Q: How does a binder grip a site where greasy side chains and exposed strand backbone lie among lysines, glutamates and histidines? It has to cover the nonpolar patches while satisfying the polar groups beside them. Here the target is a cupin from Bacteroidota, possibly one domain of the protein, and the binder is a 122-residue nanobody.

The target sequence: MEVLSLLENITYAENHPAAQVLINNAYSKEIRIAFREGQEMKAHKAPYPIVIEIVEGCIDFGVEAQRYLLPKGSLITLEGNIVHDLKATADSIIRLSLYKADQIERVQQVAKGN

The starting nanobody: QVQLQESGGGLVQPGGSLRLSCAASGFTIDNYAMSWVRQAPGEGREWVSDIFVVLNVKYYADSVKGRFTIARDNVKNTLYLLMDSLKSDDTAVYYCARSRVIGDDLSGFDYWGQGTQVTVSS

This is the structural model for those sequences.
């Protein structure tokens, strides 16, 4: 059992968002990303399905030529390998959850005992 | 035991290309920010490029944008720096470094490699 805070020991970077893996277990990674207003994460993709929660602030989120303005409390989900970008319109903190579907399948196969 | 081991440096002519490698052991690079930092003779250390490996998010110093590419191979647990259009002022010892957080603050790195020399000379 681990108890961690998204809101303690936050580091901000000067020239780009600051990202930190807070939790890494067999099934997921939980990543905190801290933005100053105007900072962006340029177009990228994750190899796994993701959920992004806007914990503080507001993010202008881009996916497949569409823009979504996501205030505090917003959630968005994407399948793996979908290109997206994030642009902070205010100082913001996001939680990004990566779900390791491939690791889950491998664990289940081993547990079945070939 | 965390170790970072750079290789691939050498002597190259201006306009040439090199690929640097950084083999990591004792940890998986996928959980960290990984960086290239260089130090020219008589100079301080200069940040070159970062990658937040799990998301493949990359950043570059203005001095190398469009010429250098940071990359990784998670299976080999190896970080790369592909350097094209090399100039004489790219001459430096190149270090691979690890951080828990992507940032442009050099003090955030907890492990450094030994460095590999790149010399660009006509």
């Amino acid at each position: 059992m681990e108890v961690l805070s998204l809101l303690e020991n936050i580091t901000y970077a000067e020239n780009h968002p600051a990202a930190q893996v807070l939790i890494n277990n067999a099934y997921s990674k939980e990543i905190r990303i801290a933005f100053r207003e105007g900072q962006e994460m340029k177009a990228h993709k994750a190899p796994y399905p993701i959920v992004i929660e806007i914990v503080e602030g507001c993010i202008d989120f881009g996916v497949e030529a569409q823009r979504y303005l996501l205030p505090k409390g917003s959630l968005i989900t994407l399948e793996g390998n979908i290109v997206h970008d994030l642009k902070a319109t205010a100082d913001s903190i996001i939680r990004l959850s990566l779900y390791k579907a491939d690791q889950i399948e491998r664990v289940q196969q081993v547990a079945k005992g070939n | 035991q965390v170790q970072l081991q750079e290789s691939g440096g050498g002597l190259v002519q201006p306009g040439g290309s090199l690929r640097l490698s950084c083999a990591a052991s004792g940890f998986t690079i996928d959980n960290y920010a990984m960086s290239w930092v260089r130090q020219a003779p008589g100079e301080g250390r200069e940040w070159v490029s970062d990658i937040f490996v799990v998301l493949n998010v990359k950043y570059y110093a203005d001095s190398v944008k469009g010429r250098f590419t940071i990359a990784r191979d998670n299976v080999k647990n190896t970080l790369y720096l592909l350097m094209d259009s090399l100039k004489s002022d790219d001459t430096a010892v190149y270090y691979c470094a690890r951080s828990r957080v992507i940032g442009d603050d050099l003090s955030g790195f907890d492990y450094w490699g030994q460095g590999t020399q790149v010399t660009v000379s006509s």

A: Single swaps show what each position tolerates. Each mutant is compared with the working design, the best so far. All structures and outcomes here are computational predictions, not measurements. Numbering runs sequentially along each chain, not by an antibody scheme.

Q: What does N31Y, in the binder's CDR1 loop, do?

A: The mutant ranks far lower. Asparagine hydrogen-bonds to the target's N24 and K29, whereas tyrosine leaves no reliable model of the complex. Its ring may be too bulky for this polar spot.

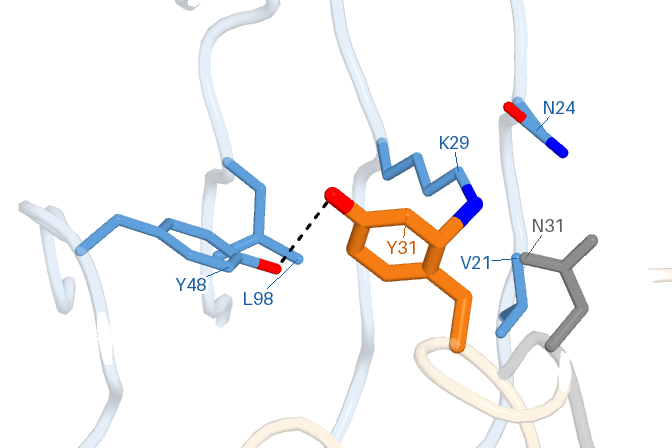
N31Y, with the old side chain in gray, the new one in orange, and target V21, N24, K29, Y48 and L98 in blue. The close-ups each come from a single predicted structure, whose polar contacts are dashed; the text goes by what most predictions agree on, which may be fewer bonds.

Q: And V57H, in CDR2?

A: Predicted affinity falls sharply. Valine rests against target M41 and H44, and the histidine mutant cannot be placed with confidence. A larger, more polar side chain probably suits that contact poorly.

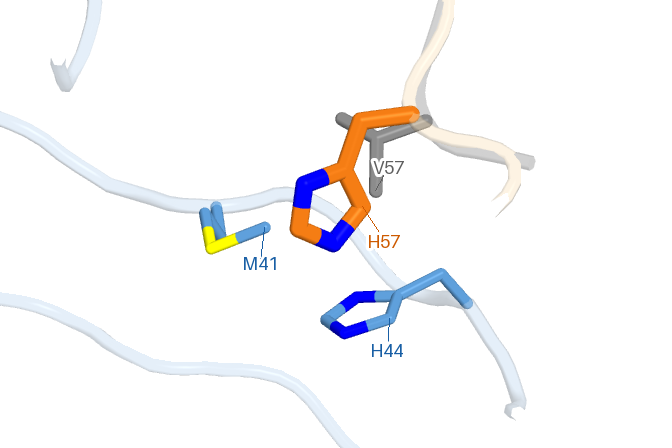
V57H laid onto the earlier design's pose, with target M41 and H44.

Q: Back in CDR1, what about N31R?

A: This is expected to be a much weaker binder. No dependable structure shows what replaces the asparagine's hydrogen bonds, but arginine is long and would plausibly bring positive charge near the target's K29.

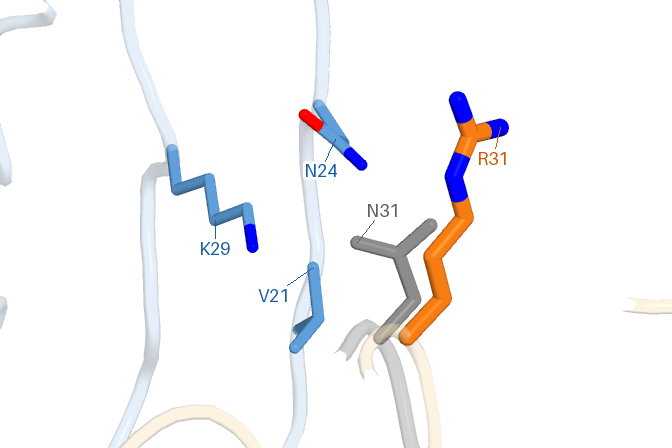
N31R with target V21, N24 and K29.

Q: How does the neighbouring swap D30N fare?

A: The predicted effect is strongly negative. Aspartate forms a salt bridge with target K29, and with asparagine the binding mode becomes uncertain. The two side chains are nearly the same shape, which points to the lost charge as the cause.

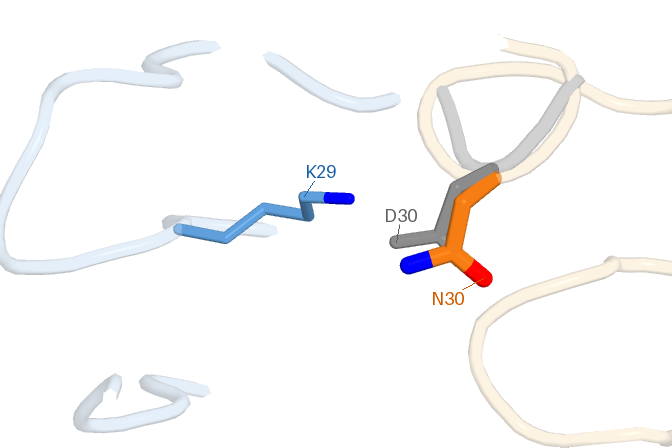
D30N beside target K29.

Q: Y59F removes a hydroxyl from CDR2. Does that matter?

A: The ranking is about the same, so tyrosine stays. Either ring lies against target H16 and P17, suggesting that the hydroxyl is dispensable. The binder's D50 also gains a hydrogen bond to target H16, without evident net benefit.

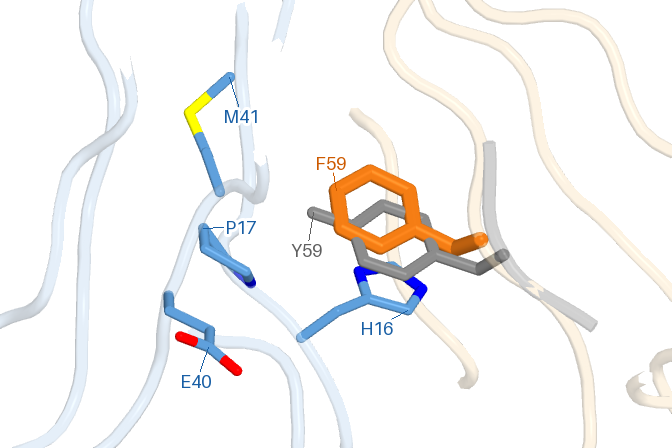
Y59F with target H16, P17, E40 and M41.

Q: What about Y59M?

A: It ranks far lower, and the complex has no trustworthy arrangement. Since phenylalanine is tolerated, target H16 and P17 seem to favor a flat aromatic face, which flexible methionine cannot supply.

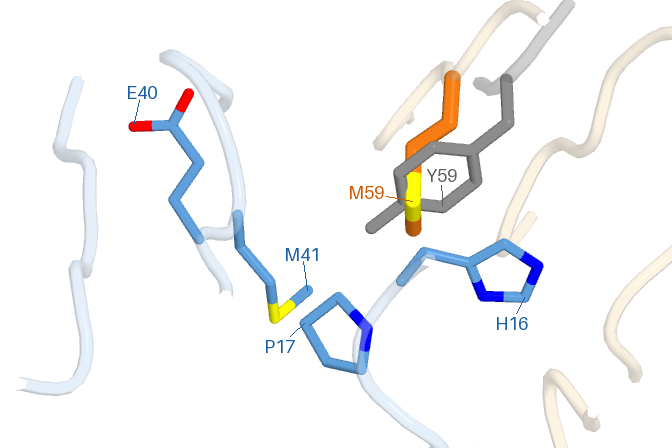
Y59M with target H16, P17, E40 and M41.

Q: V54I adds one carbon in CDR2. What follows?

A: Predicted affinity falls. Valine leans on target K29, a residue whose hydrocarbon stem offers nonpolar surface. Where isoleucine would sit is unclear, but its extra length may crowd that contact.

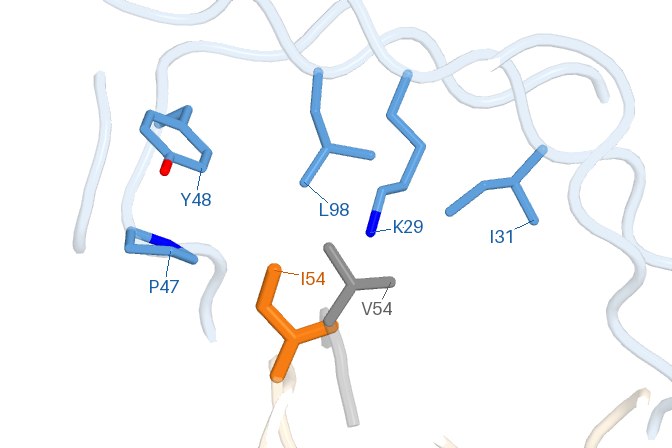
V54I among target K29, I31, P47, Y48 and L98.

Q: And L55V, next door?

A: The mutant is expected to be a far weaker binder, with no settled placement. Leucine only grazes target M41, H44, K45, A46, L96 and L98, so its contacts do not readily explain so large a loss. Shorter, beta-branched valine might lack the reach or alter the loop.

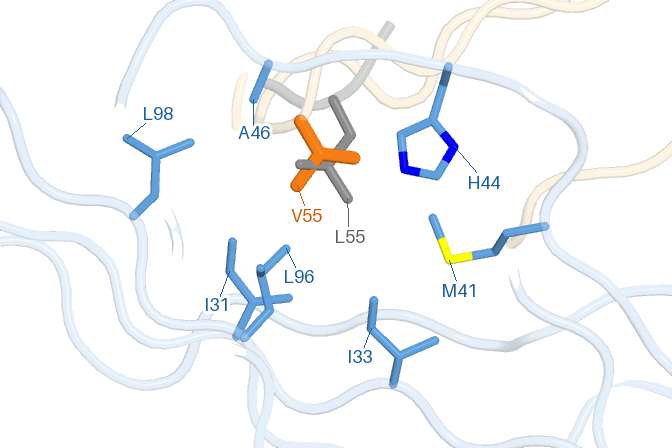
L55V among target I31, M41, H44, A46, L96 and L98.

Q: Moving to CDR3, what does V101P do?

A: Its predicted effect is negative. Valine contacts target T11 and Q20, while the proline mutant's position is unresolved. Proline restricts the backbone and could disturb the adjacent main-chain hydrogen bond between binder I102 and target A19.

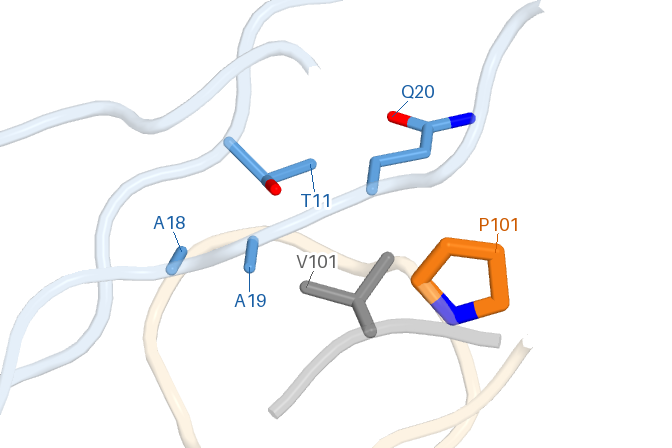
V101P with target T11, A18, A19 and Q20.

Q: How does N31H compare with the working design?

A: It ranks far lower, and no convincing complex emerges. Histidine can form hydrogen bonds, but perhaps not with the geometry asparagine offers target N24 and K29. Like tyrosine and arginine, it is also larger than the residue it replaces.

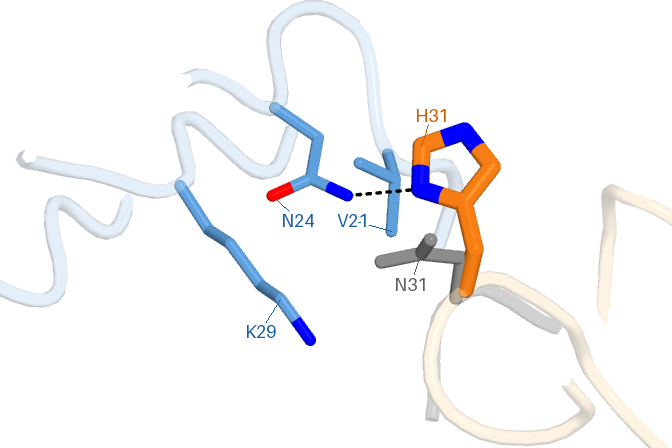
N31H with target V21, N24 and K29.

Q: What happens with G103S, in CDR3?

A: Predicted affinity is essentially unchanged, and the starting sequence remains the working design. Glycine brushes target A13 and H16. Serine also reaches target T11 and Y12, but all these contacts are glancing.

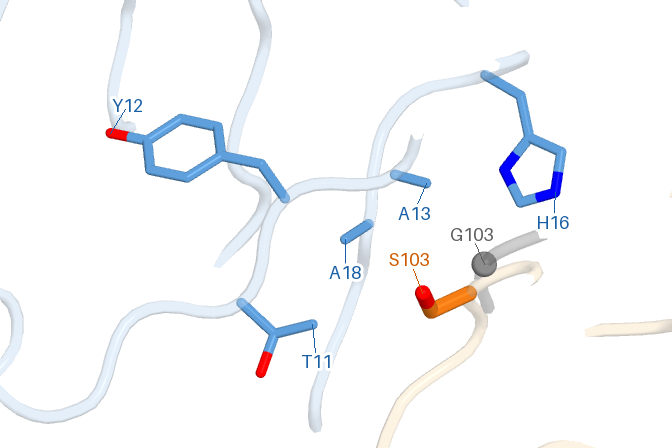
G103S with target T11, Y12, A13, H16 and A18.

Q: D104E lengthens an acidic side chain in the same loop. What is the result?

A: The mutant ranks higher and becomes the working design. Aspartate lies against target E14 and N15 and hydrogen-bonds to the side chain and backbone of N15, but its negative charge is close to that of E14. Glutamate makes no consistent target contact in this model, and binder N31 loses its hydrogen bond to target N24. Relief of repulsion might outweigh those losses, though the contacts leave the reason open.

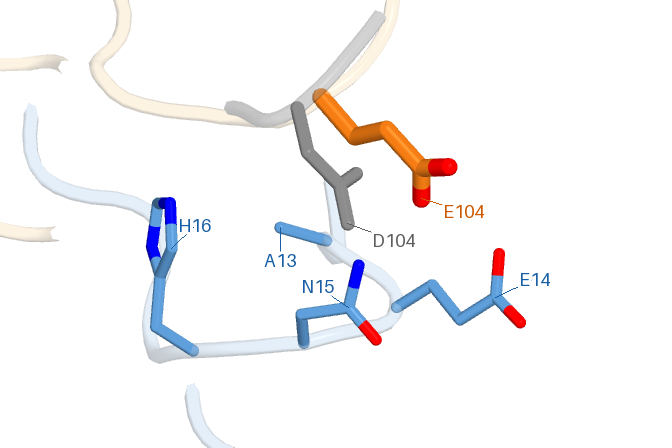
D104E with target A13, E14, N15 and H16.

Q: On that background, what does L55Q do in CDR2?

A: Predicted affinity falls steeply. In the working design, leucine now nestles against target I31 and L96, while the glutamine mutant has no well-defined fit. Putting a polar amide among those hydrocarbon side chains probably costs hydration without repaying it.

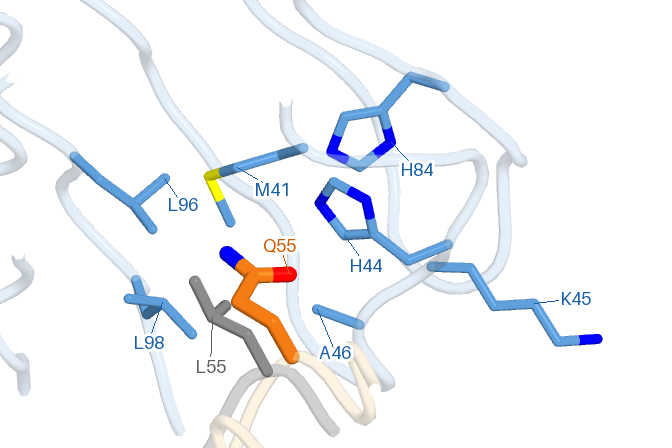
L55Q among target M41, H44, K45, A46, L96 and L98.

Q: What about I102A, in CDR3?

A: The predicted effect is positive, and the swap is kept alongside D104E. Isoleucine touches target A18 and A19, while alanine retains the A19 contact, including the backbone-to-backbone hydrogen bond. Binder D50 also gains a hydrogen bond to target H16. This position appears to work through its main chain, and a smaller side chain may let nearby residues settle better.

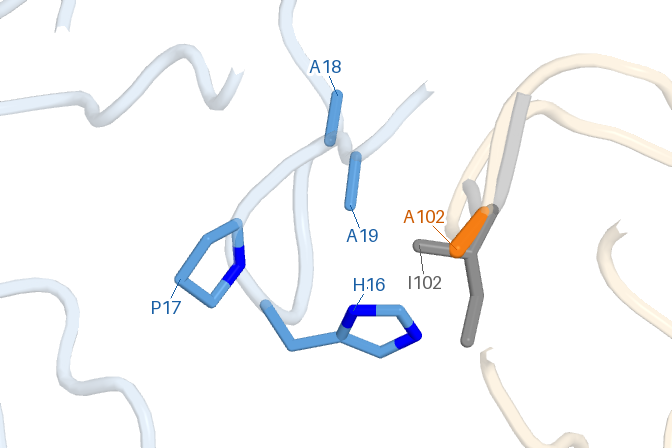
I102A with target H16, P17, A18 and A19.

Q: How does N31D fare in CDR1?

A: It ranks about level and is not carried forward. Asparagine here touches target N24 and hydrogen-bonds to target K29, whereas aspartate hydrogen-bonds to the former and forms a salt bridge with the latter. The backbone of binder D30 gains a hydrogen bond to that lysine too. The cost of stripping water from another charge may cancel these gains.

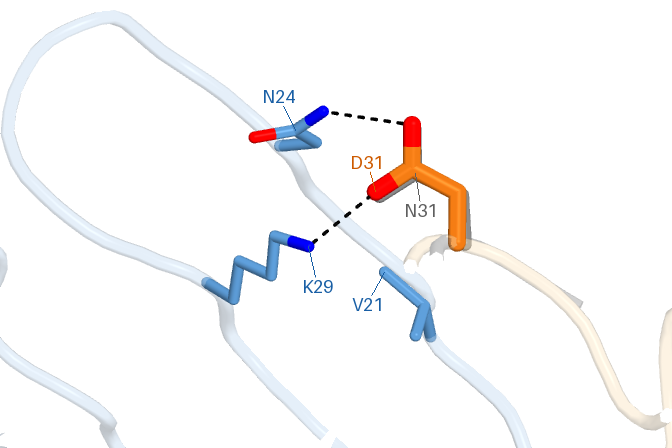
N31D with target V21, N24 and K29.

Q: And G103T, in CDR3?

A: This is expected to be a stronger binder, so the swap joins the working design. Threonine sits against target A13, which glycine only skims. Elsewhere, binder W47 in the framework meets target H16, binder E104 meets target A13, and binder L55 trades target L96 for A46. Threonine's extra methyl may supply packing that serine lacks, although serine is assessed on an earlier background.

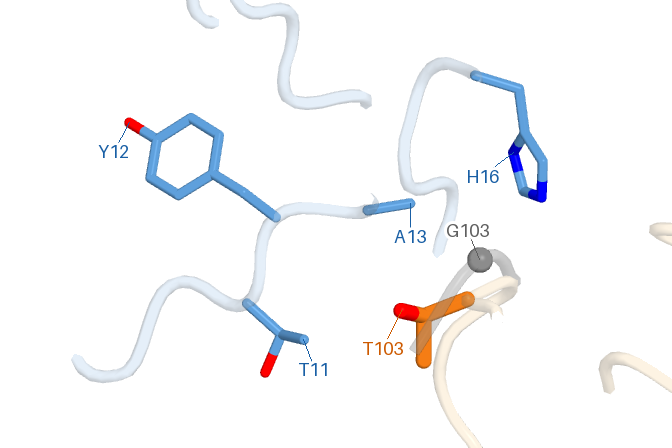
G103T with target T11, Y12, A13 and H16.

Q: What does V54P do in CDR2?

A: The predicted effect is neutral, and valine stays. Proline contacts target V21 in place of K29. The backbone of binder D30 gains a hydrogen bond to target K29, and binder L55 shifts from target A46 back to L96. Unlike isoleucine, proline is compact, and it seems to exchange one set of contacts for a comparable one.

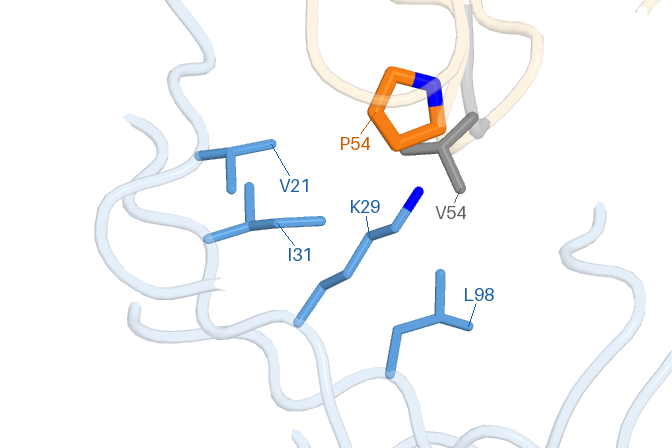
V54P with target V21, K29, I31 and L98.

Q: And V101D, in CDR3?

A: The mutant ranks far lower. Valine lies against target T11, A18 and Q20, whereas aspartate keeps Q20 and hydrogen-bonds to T11 but loses A18. Binder Y59 loses a hydrogen bond to the backbone of target E40, and binder E104 loses both its contact with target A13 and its closeness to the like charge of target E14. The new hydrogen bond apparently cannot pay for putting a charge where a nonpolar group fits.

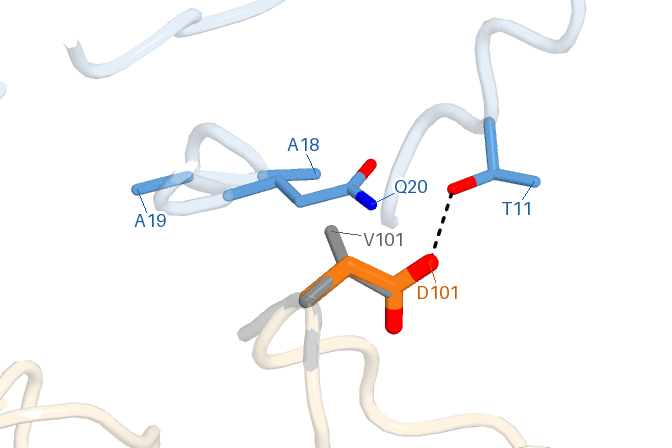
V101D with target T11, A18, A19 and Q20.

Q: Which design comes out best overall?

A: The one carrying D104E, I102A and G103T. It ranks far higher than the start, and its interface is predicted with confidence.

Its sequence: QVQLQESGGGLVQPGGSLRLSCAASGFTIDNYAMSWVRQAPGEGREWVSDIFVVLNVKYYADSVKGRFTIARDNVKNTLYLLMDSLKSDDTAVYYCARSRVATEDLSGFDYWGQGTQVTVSS

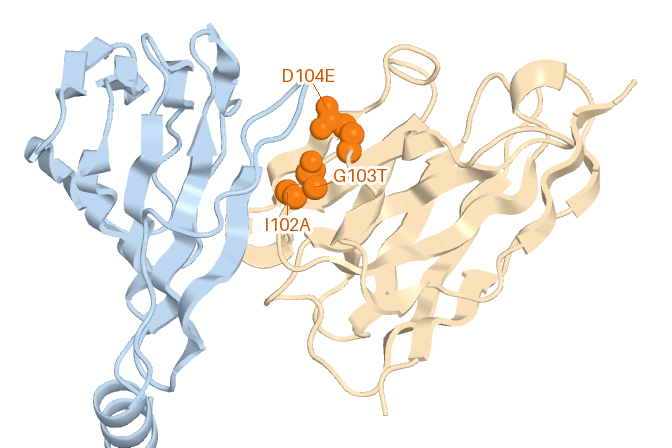
The whole final complex, with the target in pale blue, the binder in pale orange and the side chains that differ from the start as orange spheres.

Q: So what does this target want from a binder?

A: In CDR1, the predictions favor a negative charge at position 30 for target K29, and a short polar residue, asparagine or aspartate, at 31 for target N24 and K29.

In CDR2, they favor nonpolar side chains of particular shapes: compact valine or proline at 54, leucine at 55, valine at 57, and an aromatic ring at 59 against target H16 and P17. Binder F52 covers target A19, Q20, V21 and I31, while binder W47 and D50 engage target H16, though no mutant tests those three positions.

In CDR3, they favor valine at 101, a small alanine at 102 whose backbone pairs with target A19, threonine at 103 and glutamate at 104. The reason for glutamate remains uncertain, because in the final model it hydrogen-bonds to the target loop at E14 and N15 while still lying near the negative charge of E14.

The predictions argue against neutralizing binder position 30, enlarging 31 or 54, shortening 55, removing the ring at 59, putting proline at 101, or bringing polar or charged groups to 55, 57 or 101.